The target was a bacterial DUF2442 domain-containing protein.

Target sequence: MILDEQIISVEKVNHIGDFKLELEFNDKTCQVVDFYPFLSSSLNPLIRKYLSPEEFSKFEIDEGDLEWNDYDLCFPIADLYENKIVH

Starting binder sequence: QSLKEKLKEDLKVIQELAEELIKVVDDKALNATIKSAANILAIMVKDADNKKIIRKLNKIKKIIEKIIAQYPYDERGHEILRIVKYYMKKFN

This is the structural model for those sequences.
Amino acid sequence: MILDEQIISVEKVNHIGDFKLELEFNDKTCQVVDFYPFLSSSLNPLIRKYLSPEEFSKFEIDEGDLEWNDYDLCFPIADLYENKIVH
Amino acid sequence: QSLKEKLKEDLKVIQELAEELIKVVDDKALNATIKSAANILAIMVKDADNKKIIRKLNKIKKIIEKIIAQYPYDERGHEILRIVKYYMKKFN
């Protein structure tokens, strides 16, 4: 995602409980993203695996992207930044 | 035409292939992530060193391999992988 000629990236992530992550982007914008609706509405077992709290907790930042298990699960920055994660 | 200029043009091809795959795959987020990663790399390639280029290409490679595992007969996924592997070798 590019905004005002800046590449937007995830700078900090805080797991605030349940399936919610607090994301801080490099422009200091913050979002609280709830992943439960996305995870619970999926019929794909490879996505539903992350309804396990243990698996969900393994989120990482890789060069400004939020990802799990070597990109097994990931989301476009624009969807995270606008708080609009959907199938 | 320089290697970086060739890569920049082929990243446009990757974006187009990912856009077509979005229309047919269940996991639209993976394809949208590939499209976004290719666009960002195309913008930064002029000023990026080889290690940074390889890391971005490797990110695309990891994601497209997951799509290929789910859709092994879609030639568009295999084409993205072929392009990425080609440039990963050239910038190594």

All structures and effects on binding described here were computationally predicted, not measured.

## Step 1: K66R

The mutation K66R, in binder helix 3, left predicted binding essentially unchanged. Arginine preserved the salt bridge to target D72 and traded contact with Y71 for a hydrogen bond to the D70 backbone. Either cation apparently suited this acidic loop, and the starting design was kept.

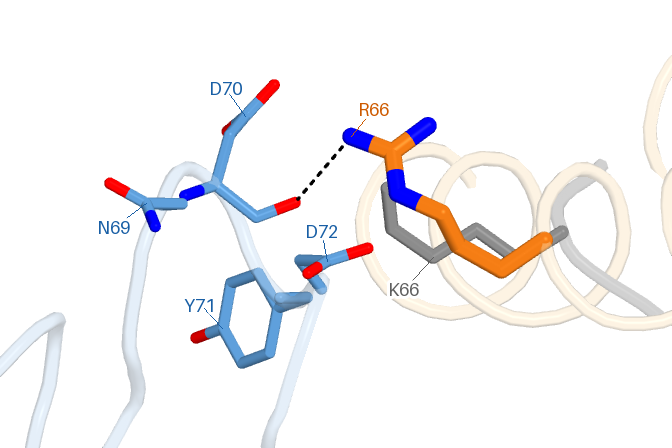
K66R beside target N69, D70, Y71 and D72, with the old side chain gray, the new one orange and target residues blue. In every panel, a dashed line is a polar contact in that particular model; the text goes by what most predictions agree on, which may be fewer bonds.

## Step 2: D27S

With D27S, in a binder loop, the design scored level with the starting sequence. Aspartate had only grazed target I47, and serine made no persistent contact, so there was probably little to lose. The mutation was not retained.

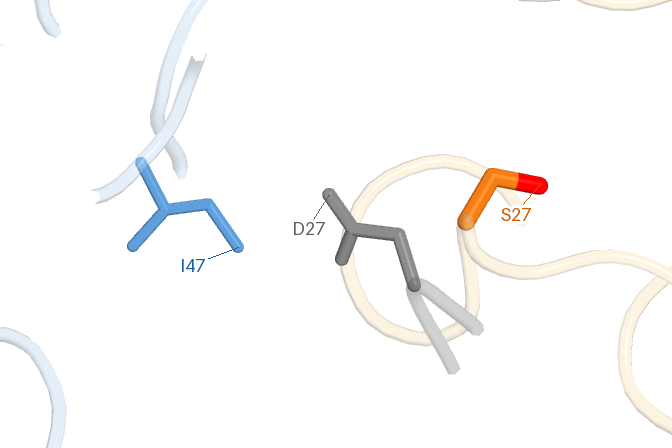
D27S near target I47.

## Step 3: D27M and Q70E

Combining D27M with Q70E, in helix 3, had a neutral predicted effect. Methionine found no stable partner on the target. Glutamate rested against target L46, where glutamine had only brushed N44 and L46, and binder K56 gained a salt bridge to target E63. These contacts brought no net benefit, and both mutations were dropped.

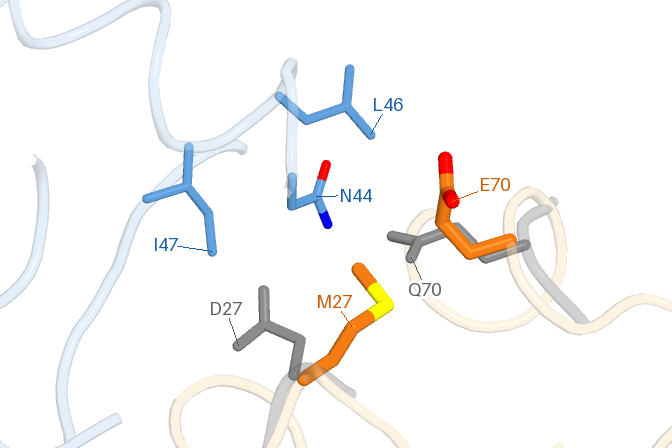
Q70E and D27M with target N44, L46 and I47.

## Step 4: A29N and I43K

The helix 2 mutations A29N and I43K together gave a better predicted binder. Alanine 29 had lain at the fringe of target C74 and P76, whereas asparagine reached the aromatic residues F38 and F75. Lysine 43 gave up isoleucine's contact with target I2 and only skimmed D4. Elsewhere, binder D27 settled against target I47 and binder I63 against target C74, while binder K59 lost its hydrogen bond to target Y71. The longer reach at position 29 may have helped, but the mutations were not tested separately. Both were carried forward.

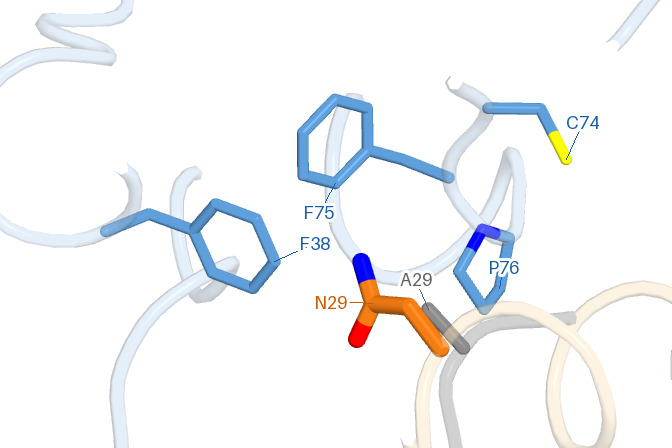
A29N with target F38, C74, F75 and P76.

## Step 5: D27N

The modelled interface improved greatly with D27N, which gave the new best design so far. Asparagine lay against target I47, as aspartate had. The gains came elsewhere: binder D26 now met target N44 and hydrogen-bonded to it, and binder K43 reached target I2. A neutral side chain of aspartate's shape may have let the loop sit more favorably. Serine and methionine had also removed the charge, without benefit, so shape probably mattered, although they were tried in an earlier background.

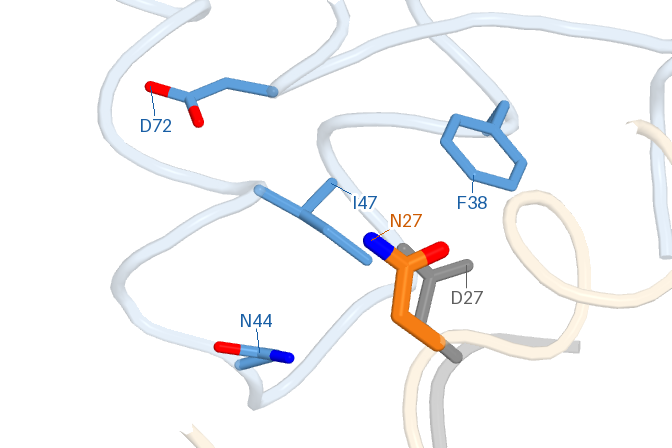
D27N with target F38, N44, I47 and D72.

## Step 6: I40R

The helix 2 variant I40R was predicted to bind far worse and was discarded. Isoleucine had made a hydrophobic contact with target I7, which arginine replaced with a hydrogen bond to the I8 backbone. Binder K43 also parted from target I2, and binder K59 lost a hydrogen bond to the backbone of target D62. A long, charged side chain appeared ill-suited to this nonpolar patch.

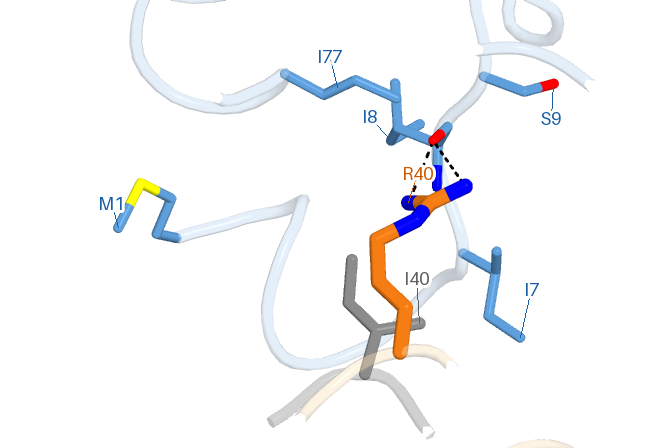
I40R with target M1, I7, I8, S9 and I77.

## Step 7: T33V

T33V, in helix 2, made no appreciable difference to predicted binding. Valine, similar in shape to threonine, retained the contacts with target C74 and F75 and added P76. Binder N29 shifted from target F38 and F75 to P76, and binder M44 lost touch with target I7. The hydroxyl seemed dispensable, but its removal offered no advantage, and threonine stayed.

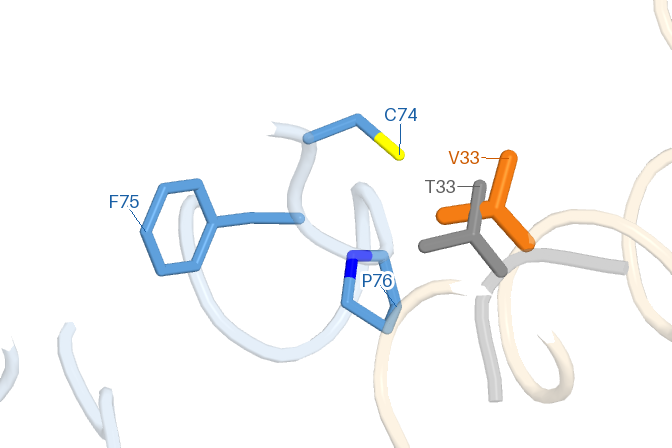
T33V beside target C74, F75 and P76.

## Step 8: N31A and A32V

The double mutant N31A and A32V, in helix 2, scored above the best design so far and replaced it. Position 31 had no lasting target contact in either form, and valine 32 sat against target P76 as alanine had. Binder K66 gained contacts with target D70 and Y71, binder N29 moved from target F38 and F75 to P76, and binder M44 left target I7. This comparison alone could not assign the gain to either mutation.

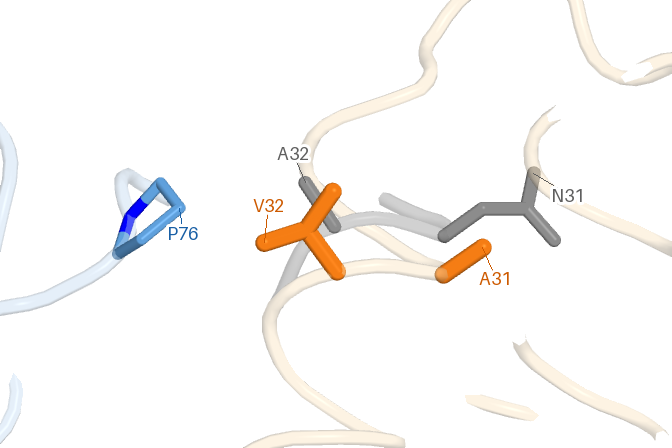
A32V and N31A with target P76.

## Step 9: N29S

The predicted effect of N29S was negative. Asparagine had leaned on target P76, whereas serine made only glancing contact with F38, C74, F75 and P76. Binder K66 also lost its contact with target D70. Serine was probably too short to engage this largely nonpolar surface, and asparagine was kept.

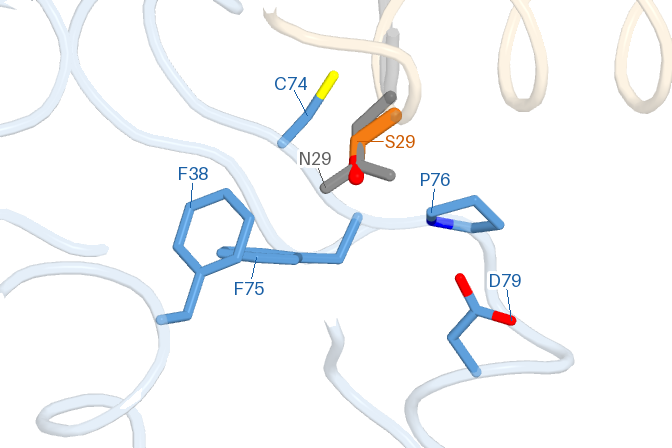
N29S with target F38, C74, F75, P76 and D79.

## Step 10: V32A

The reversion V32A was predicted to bind better and was adopted. Alanine still touched target P76. Binder N29 and M44 regained target F75 and I7, respectively, and binder K59 hydrogen-bonded to the backbone of target D62, although binder K66 lost contact with target D70. The smaller side chain may have let helix 2 seat more closely.

The resulting design differed from that of step 5 only by N31A, which isolated that mutation as beneficial. No direct contact explained this, though alanine's greater helix propensity was a possible reason.

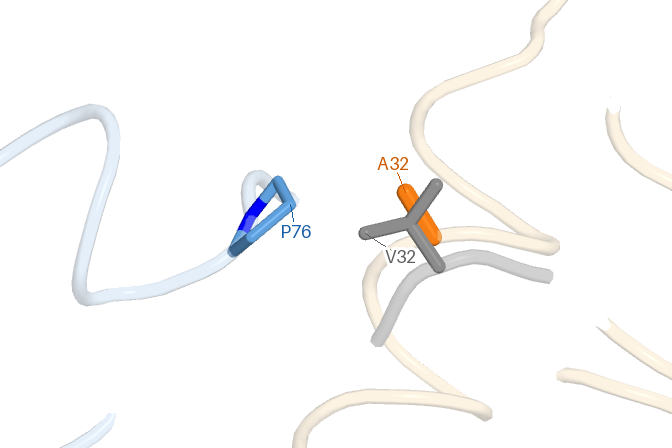
V32A beside target P76.

## Step 11: N29M

N29M scored on a par with the best design so far and was not taken up. Asparagine had contacted target F75 and P76, while methionine extended across F38, F75 and I85. The site evidently accommodated a longer hydrophobic side chain without rewarding it.

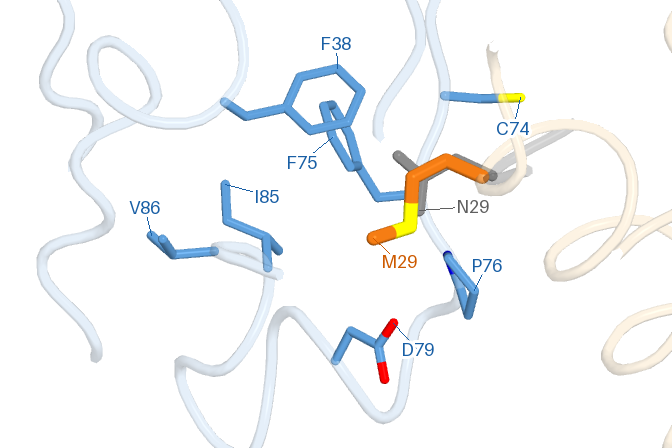
N29M with target F38, C74, F75, P76, D79, I85 and V86.

## Step 12: L30Y and R55Y

Introducing L30Y in helix 2 with R55Y in helix 3 produced a poorer predicted binder. Leucine 30 had only skirted target Y71, D72 and C74, whereas tyrosine pressed against D72 and C74 and hydrogen-bonded to the D72 backbone. Tyrosine 55 lay along target D62 and E63 and hydrogen-bonded to D62, but arginine's salt bridge to E63 was gone.

Binder K56 paired with E63 instead, while binder D26, K59 and K62 lost interactions with target N44, D62 and Y71, respectively. Either the added bulk or the lost charge could have been responsible, and neither mutation was kept.

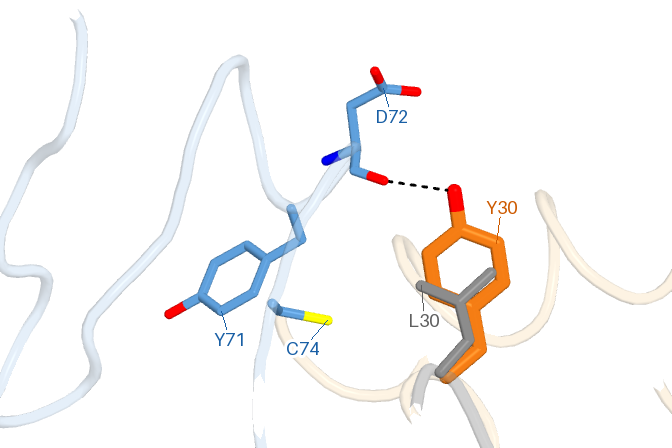
L30Y with target Y71, D72 and C74.

## Step 13: L30V

With L30V, the modelled interface deteriorated. Valine contacted target C74 more firmly than leucine had, and binder K66 reached target D70. However, binder K62 no longer lay against D70, and binder I63 drew away from target C74. Despite its marginal direct contact, leucine may have helped to position helix 3, and it was retained.

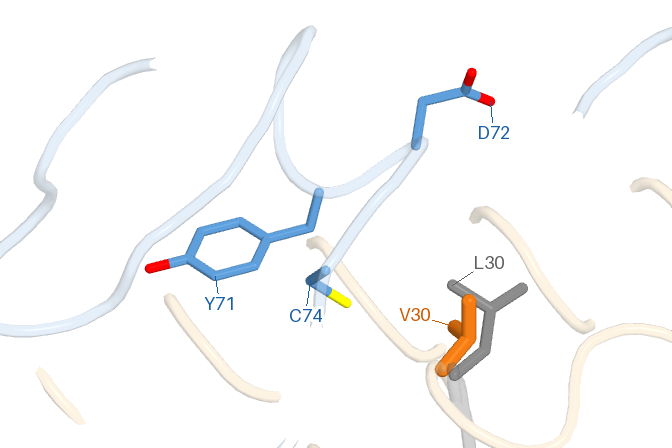
L30V with target Y71, D72 and C74.

## Step 14: A37I and K52Q

A37I in helix 2 and K52Q in helix 3 had a positive predicted effect together, and both were carried forward. Isoleucine just reached target D65, where alanine had made no regular contact, and position 52 stayed off the interface. Along helix 2, binder N29 gained a hydrogen bond to the backbone of target V86, and binder T33 and S36 met target F75 and P76, respectively. This suggested a subtle reseating of the helix, which could not be attributed to either mutation alone.

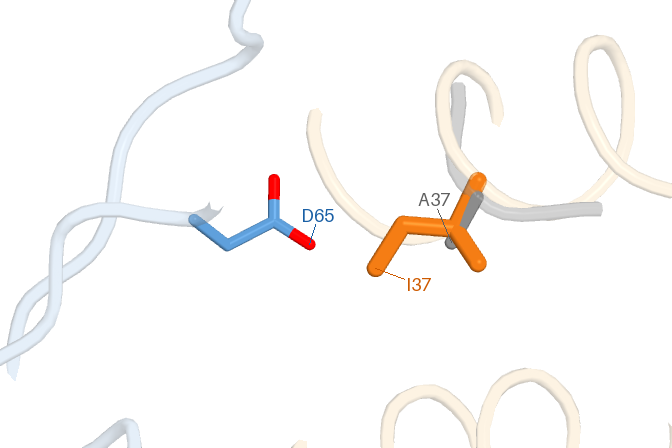
A37I near target D65.

## Step 15: N29K

Predicted binding was about the same after N29K. Lysine kept the contact with target F75, added F38 and I85, and formed a salt bridge to D79. Its hydrogen bond went to the backbone of target I85 instead of V86. The cost of ordering and desolvating a lysine may have offset these gains, and asparagine remained.

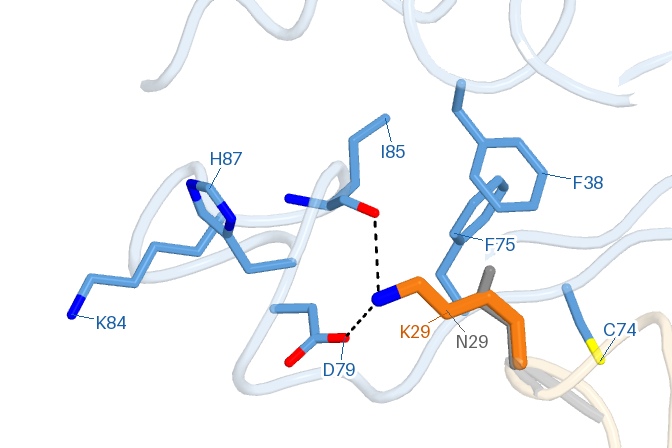
N29K with target F38, C74, F75, D79, K84, I85 and H87.

## Step 16: D26L and S36V

The pair D26L, in the binder loop, and S36V, in helix 2, scored far below the best design so far and was rejected. The variant could not be placed reliably on the target, so its contacts were unknown. Previously, aspartate 26 had hydrogen-bonded to target N44 and serine 36 had rested on target P76. A leucine side chain cannot form that bond, and a branched valine may have crowded the proline, but the two effects were not separable.

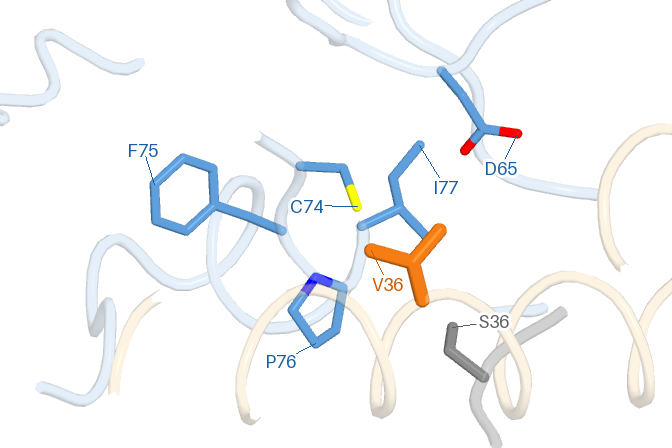
S36V, laid onto the earlier design's pose, with target D65, C74, F75, P76 and I77.

## The final design

The best design overall came from step 14 and carried D27N, A29N, N31A, A37I, I43K and K52Q. It was predicted to bind far better than the starting design, with a confidently modelled interface.

Final binder sequence: QSLKEKLKEDLKVIQELAEELIKVVDNKNLAATIKSIANILAKMVKDADNKQIIRKLNKIKKIIEKIIAQYPYDERGHEILRIVKYYMKKFN

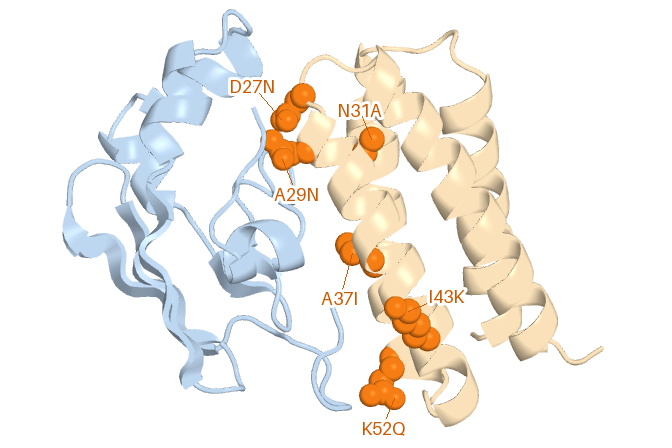
The final complex, with the target pale blue, the binder pale orange and side chains that differ from the start shown as orange spheres.

The predictions favored a binder that matched both the acidic and the nonpolar surfaces of this target. On helix 3, the basic residues R55, K59 and K62 formed salt bridges with target E63, D65 and D70, respectively, and either lysine or arginine at 66 suited target D72. Binder I63 supplied a hydrophobic contact with target Y71 and C74. Of these positions, only 66 was varied alone, so the other roles were inferred mainly from contacts.

On helix 2, binder I40, K43 and M44 covered target M1, I2 and I7, with hydrophobic isoleucine strongly preferred over arginine at 40. Compact side chains faced target C74, F75 and P76: alanine at 32, threonine or valine at 33, and serine at 36. Binder position 29 favored enough length to reach target F75, which asparagine, methionine and lysine provided about equally. In the binder loop, the preferred arrangement had D26 hydrogen-bonded to target N44 and neutral N27 against target I47. Leucine at 30 and alanine at 31 appeared to help indirectly.

The predictions argued against arginine at binder position 40, serine at 29 and valine at 30 or 32, and against the pairs L30Y with R55Y and D26L with S36V. Extra contacts at a mutated residue often brought no predicted gain, and the favored changes were generally accompanied by new contacts elsewhere along the interface.